# Nanobody variants against dTDP-4-dehydrorhamnose 3,5-epimerase

The target is dTDP-4-dehydrorhamnose 3,5-epimerase from Escherichia coli.

Target sequence: MNVIRTEIEDVLILEPRVFGDDRGFFYESFNQSAFEHILGYPVSFVQDNHSRSSKNVLRGLHFQRGEYAQDKLVRCTHGAVFDVAVDIRPNSVSFGKWVGVLLSADNKQQLWIPKGFAHGFLVLSDIAEFQYKTTNYYHPESDCGICWNDERIAIDWPQTSGLILSPKDERLFTLDELIRLKLIA

Starting nanobody, numbered sequentially along the chain: EVQLVESGGGVVQPGGSLRLSCAASGFTFSDFLMSWVRQAPGKGPEWVSSIFSSGSTTLYADSVKGRFTISRDNSKNTLYLQMNSLRPEDTALYYCAKEIWVTGGGKYSSQGTLVTVSS

The predicted pose of the binder on its target:
């Protein structure tokens, strides 16, 4: 397992060692002991999620507030997505900064997204299947989001026209609105 | 050290064609997805196309689909972009990238190759 640091220190790219021959490939997509060794602290994943989405679908930017906050380990198992993590930790030196990474079935990379980050992705292939582990359960009352095109965060999405969002994601607040409503704190 | 050197840019008239090349070194080229990204003056970076490590799957931005063709030669560690039916809005500095990896505004270590489409 190779670790690639991003410009936001706590957001990590994980690159599995892949073993291949004429029949295909094998890798450990998750190993608890190796993962905790990389992080330097214990992590307990409690839920796995799987989605399938068509090209130009954008999901996010999502987080859960307070005690239901989630760490996420995310990967793309079919196709390719542009995956984004936004630092929303109130006292962070990188508050409002983002990391964007191409995750694909081809590169098999994974992104570690700690608590205190908002998460989203844009599907680049005709179909993408996206899988992730979370350290806390879905809690609808804590579920929150930031609009994908927030001008303060200013994510450089690979495409911005023809996007397909859920009605909920179309109505998400800006970062400044969330601060004013005390939903980020 | 990863090095990517783009070439093949130039000035062409609308409707013209160009073929861009990207010579790669410092990594096992055949193991990685490769991409083309462009940046027009005064605009943010725009993803253009990607190709899987084997060449089996190609991805295109809607703005270029049907006009541009990405390809690779893993024996020569070279990535290509064939650009046909060029339009003035394709004018940009074109970069190749190992993956697409962006943190707060792009991480392109190369100089790129300039394509200008004008009459």
């Amino acid at each position: 397992m190779n670790v690639i640091r991003t410009e936001i220190e706590d957001v990590l790219i994980l690159e599995p060692r892949v073993f291949g021959d004429d029949r295909g490939f094998f890798y450990e997509s998750f190993n608890q002991s190796a993962f905790e060794h990389i992080l330097g602290y214990p992590v307990s994943f409690v839920q796995d999620n799987h989605s399938r989405s068509s090209k130009n679908v954008l999901r996010g930017l999502h987080f859960q507030r307070g005690e239901y906050a989630q760490d996420k380990l995310v990967r793309c198992t079919h196709g390719a997505v542009f995956d984004v993590a936004v630092d929303i930790r109130p006292n962070s030196v990188s508050f409002g900064k983002w990391v964007g990474v191409l995750l694909s079935a081809d590169n098999k990379q994974q992104l570690w997204i700690p608590k205190g980050f908002a998460h989203g992705f844009l599907v680049l292939s005709d179909i993408a299947e996206f899988q992730y582990k979370t350290t806390n359960y879905y809690h609808p009352e804590s579920d929150c989001g930031i609009c994908w095109n927030d001008e303060r965060i200013a994510i450089d999405w690979p495409q911005t026209s023809g996007l397909i969002l859920s009605p909920k994601d179309e109505r998400l607040f800006t970062l400044d609105e969330l601060i004013r409503l005390k939903l980020i704190a | 050290e990863v090095q990517l050197v783009e070439s093949g840019g130039g000035v062409v008239q609308p409707g013209g064609s160009l073929r861009l090349s990207c010579a790669a070194s410092g990594f096992t080229f055949s193991d990685f997805l490769m991409s083309w990204v462009r940046q027009a003056p005064g605009k943010g970076p725009e993803w253009v196309s990607s190709i899987f490590s084997s060449g089996s799957t190609t991805l295109y931005a809607d703005s270029v689909k049907g006009r541009f063709t990405i390809s690779r030669d893993n024996s020569k560690n070279t990535l290509y972009l064939q650009m046909n039916s060029l339009r003035p809005e394709d004018t940009a500095l074109y970069y190749c990238a190992k993956e697409i990896w962006v943190t707060g505004g792009g991480k392109y270590s190369s100089q790129g190759t300039l394509v200008t489409v004008s009459s």

All structures and binding outcomes here are computed predictions, with no measurements behind them.

## Step 1

Q: How does E99N/V102D compare with the starting nanobody, the first reference?

A: It ranks far worse. In the reference, binder Glu99 hydrogen-bonds to target Asn107, while Val102 rests against target Trp98 and pairs backbones with target Gly100. The variant cannot be placed reliably. A charge beside Trp98 may be costly, but neither replacement is tested alone.

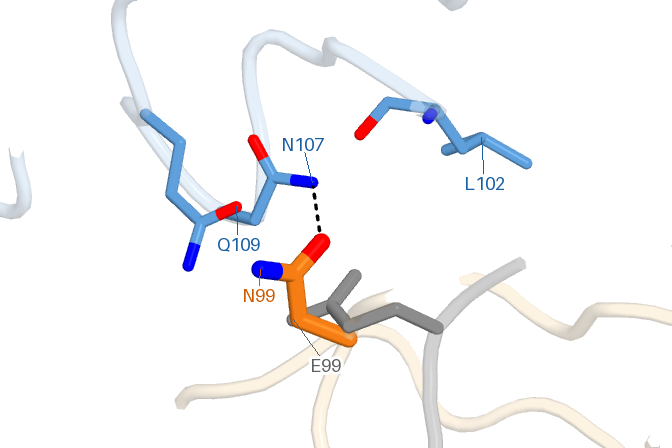
E99N near target Leu102, Asn107 and Gln109, with the old side chain gray, the new one orange and target residues blue. Here and below, any dashes link polar atoms that lie close in one sampled model; the text goes by what most predictions agree on, which may be fewer bonds.

## Step 2

Q: What does V102L do on its own?

A: Predicted binding is reduced. Leucine keeps valine's contacts and also reaches target Phe82. Elsewhere, some packing is gained, but binder Asp62 loses its salt bridge to target Lys55, which may outweigh those gains.

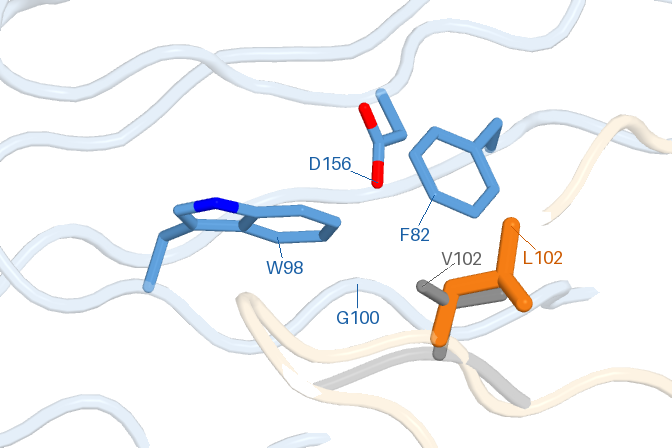
V102L with target Phe82, Trp98 and Gly100.

## Step 3

Q: How does S53R/E99T fare?

A: It underperforms in silico. The reference's Ser53 and Glu99 hydrogen-bond to Asp106 and Asn107, respectively, in a target loop. Bulky arginine and short threonine might disrupt those bonds, but the modelled complex is too uncertain to tell.

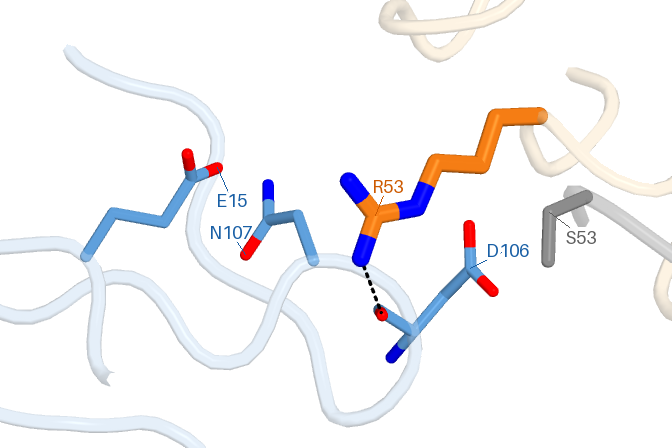
S53R with target Glu15, Asp106 and Asn107.

## Step 4

Q: What follows from F52W/T103S?

A: The pair is predicted to be damaging. Beforehand, binder Phe52 lies against target Asp106, and Thr103 touches and hydrogen-bonds to target Glu7. No dependable binding arrangement emerges afterwards, so crowding by the larger tryptophan is only a guess.

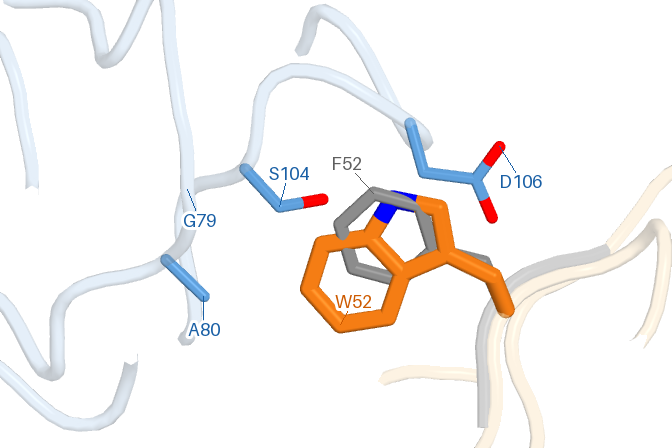
F52W with target Gly79, Ala80, Ser104 and Asp106.

## Step 5

Q: T103V exchanges a hydroxyl for a methyl group. What is the effect?

A: Predicted binding is unchanged, and the start remains the reference. Valine gives up target Glu7 and leans on target Trp98 instead, while binder Ala61 and Ile100 gain packing. These contacts may offset the lost hydrogen bond.

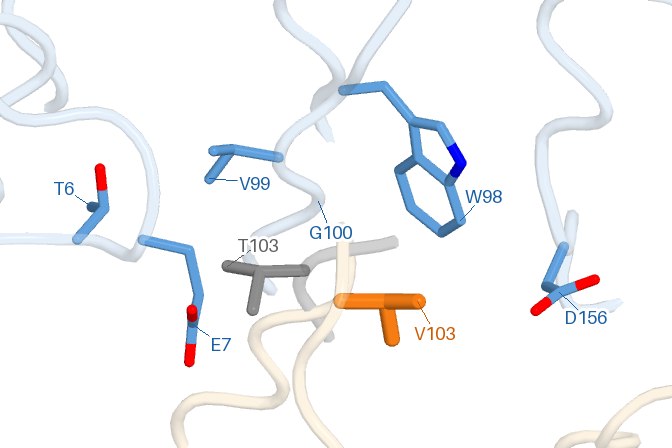
T103V with target Glu7, Trp98 and Val99.

## Step 6

Q: Where does I100L/V102L rank?

A: It ranks better and becomes the reference. Binder Leu100 retains isoleucine's contact with target Leu102, adds a backbone hydrogen bond to it and reaches target Phe82. The binder's own Leu102 touches target Phe82 and Trp98, still pairing with Gly100.

Since V102L alone ranks worse, I100L makes the difference in this background. Leucine branches farther from the backbone than isoleucine, which may help the binder's loop lie along the target strand.

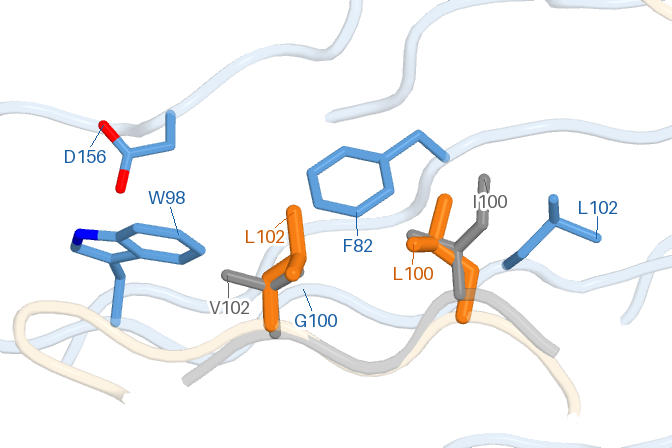
I100L/V102L with target Phe82, Trp98, Gly100 and Leu102.

## Step 7

Q: What happens with S53R/W101L?

A: The pair ranks about the same and is not kept. The nanobody adopts a different pose. Position 53 leaves target Asp106 for Pro158, Gln159 and Thr160. Binder Trp101 covers target Ile4, Thr6 and Ile13, whereas Leu101 only grazes target Lys55. The tie therefore says little about either replacement in the original orientation.

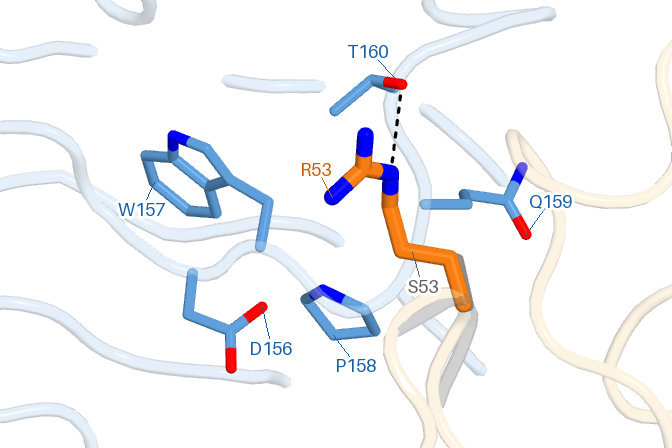
S53R with target Pro158, Gln159 and Thr160, the old binder superimposed on the new pose.

## Step 8

Q: G104S adds a small polar side chain. How does it compare?

A: It outperforms the reference in silico by a wide margin and takes its place. Binder Gly104 only brushes target Trp98. Serine pairs backbones with that residue, forms further hydrogen bonds to it and sits against target Lys97. Its hydroxyl and lower flexibility plausibly secure this end of the loop.

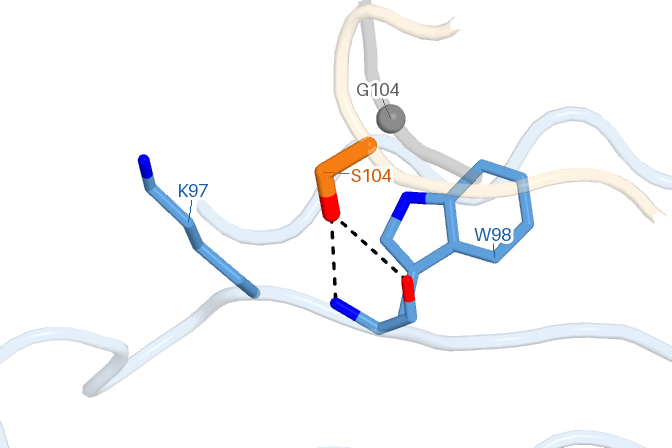
G104S with target Lys97 and Trp98.

## Step 9

Q: What is the result of F32H/T103S?

A: Predicted binding is improved, and both replacements carry forward. The contacts offer little explanation: position 32 still scarcely meets target Glu15, and position 103 still lies against target Glu7 and Val99. Binder Pro45 newly touches target Asp156, but neither replacement can be credited separately.

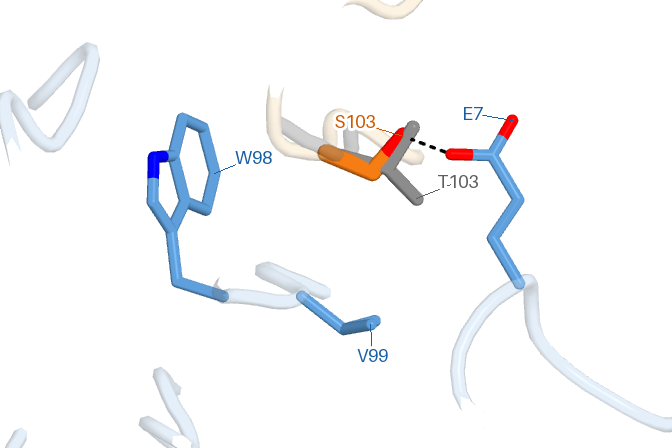
T103S with target Glu7, Trp98 and Val99.

## Step 10

Q: S54D introduces a negative charge. How does the design respond?

A: The replacement is predicted to be advantageous and joins the reference. Binder Ser54 has no consistent target contact, and aspartate sits near the likewise negative target Asp106. That would ordinarily be repulsive, so the contacts do not explain the gain.

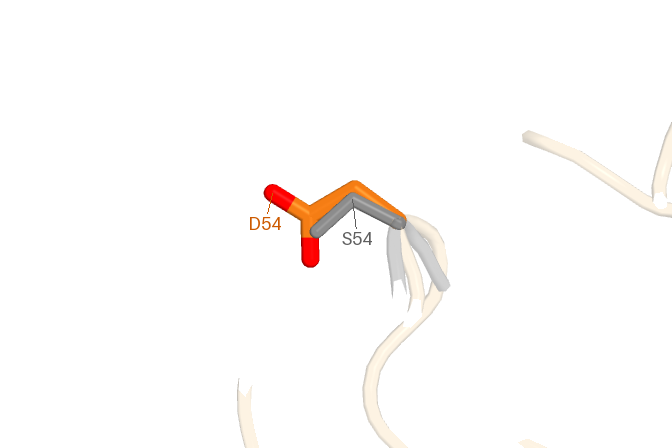
S54D, with no target residue near enough to be drawn.

## Step 11

Q: How does L33A/S104D perform?

A: It underperforms in silico. Alanine largely gives up binder Leu33's contact with target Leu102. Asp104 keeps the backbone pairing with target Trp98 and gains a salt bridge to target Lys97, but lacks serine's additional hydrogen bonds. Binder Asp62 also loses contacts with target Gln159. Either replacement could be responsible.

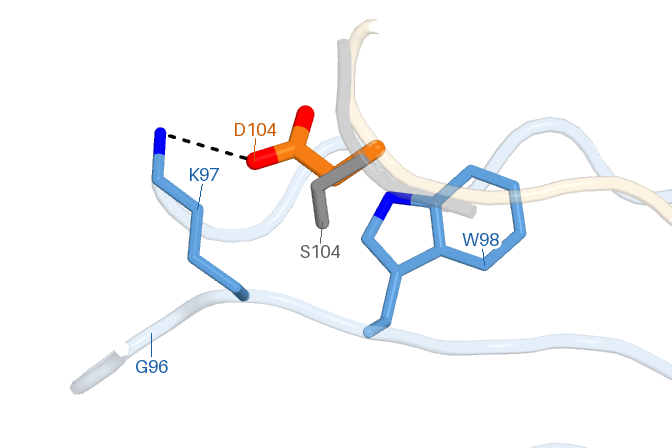
S104D with target Gly96, Lys97 and Trp98.

## Step 12

Q: What does the larger side chain of L100W do?

A: It is predicted to be tolerated, with no advantage, so leucine stays. Tryptophan preserves the contacts with target Phe82 and Leu102 and extends to Pro158, while binder Trp101 loses its hydrogen bond to target Gln109. The site appears to accept extra bulk without rewarding it.

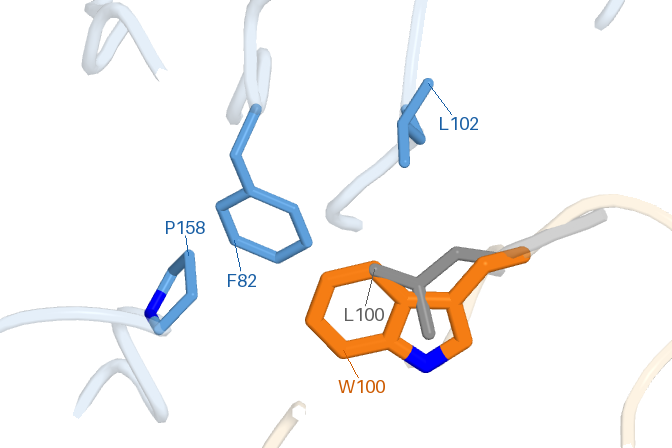
L100W with target Phe82, Leu102 and Pro158.

## Step 13

Q: How does L33T/W101I compare with the reference?

A: Predicted binding is unchanged, and the reference stands. Position 33 trades packing against target Leu102 for a hydrogen bond to target Asp106. Binder Trp101 spans target Ile4, Ile13, Val101 and Gln109, whereas isoleucine retains only Ile13. The ring's wider reach seems dispensable here.

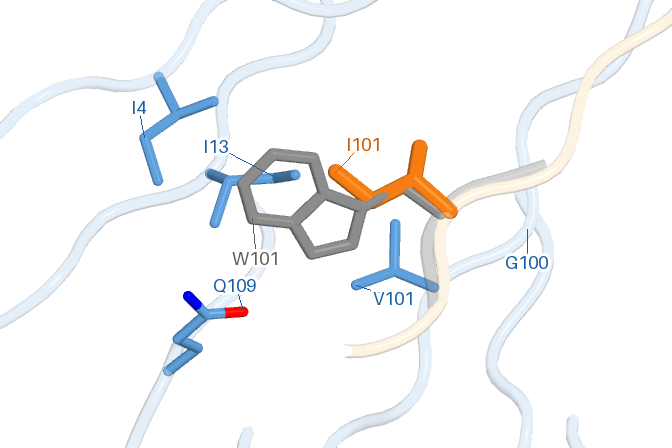
W101I with target Ile4, Ile13, Val101 and Gln109.

## Step 14

Q: What about L33A/W101I?

A: It ranks level with the reference and is not adopted. Binder Ile101 again holds only target Ile13, and Ala33 hardly reaches target Leu102 or Asp106. Binder Leu100 loses packing against target Leu102, while Phe52 gains target Ala80. Alanine's acceptance here suggests, without proving, that S104D causes the decline in step 11.

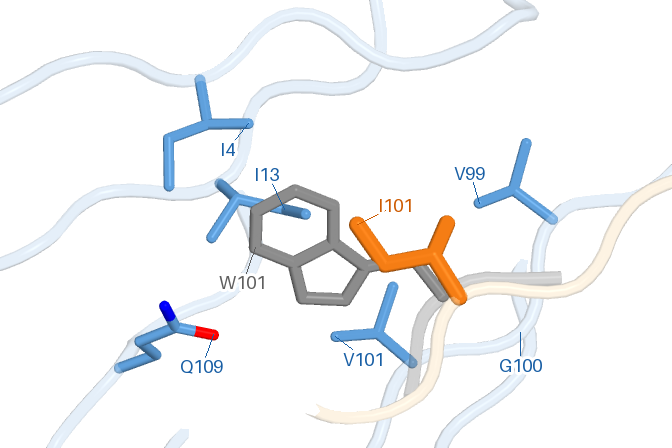
W101I with target Ile4, Ile13, Val99 and Val101.

## What the predictions favor

The best design is the reference from step 10. It carries F32H/S54D/I100L/V102L/T103S/G104S, ranks far better than the start and has a confidently modelled interface.

Final sequence: EVQLVESGGGVVQPGGSLRLSCAASGFTFSDHLMSWVRQAPGKGPEWVSSIFSDGSTTLYADSVKGRFTISRDNSKNTLYLQMNSLRPEDTALYYCAKELWLSSGGKYSSQGTLVTVSS

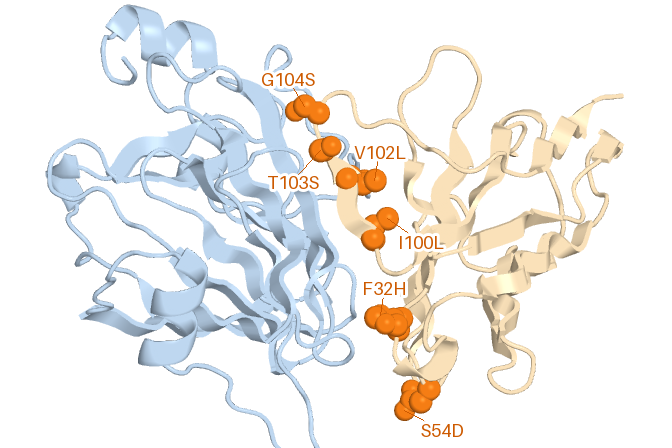
The whole final complex, with the target pale blue, the binder pale orange and side chains that differ from the start as orange spheres.

The predictions favor a binder whose positions 100, 102 and 104 pair backbones with the target strand at Leu102, Gly100 and Trp98. Binder position 100 suits leucine or tryptophan against target Phe82. Leucine at 102 is favored together with Leu100, though not alone. A small hydrogen-bonding serine at 104 gives the clearest single gain.

Around this core, the model retains binder Phe52 and Ser53 against target Asp106, Glu99 bonded to target Asn107, and Asp62 paired with target Lys55. His32 with Ser103, and Asp54, are favored for unclear reasons, while positions 33 and 101 tolerate smaller side chains.

The predictions discourage aspartate at binder positions 102 and 104, shorter side chains at 99 and tryptophan at 52, although each warning rests on paired replacements.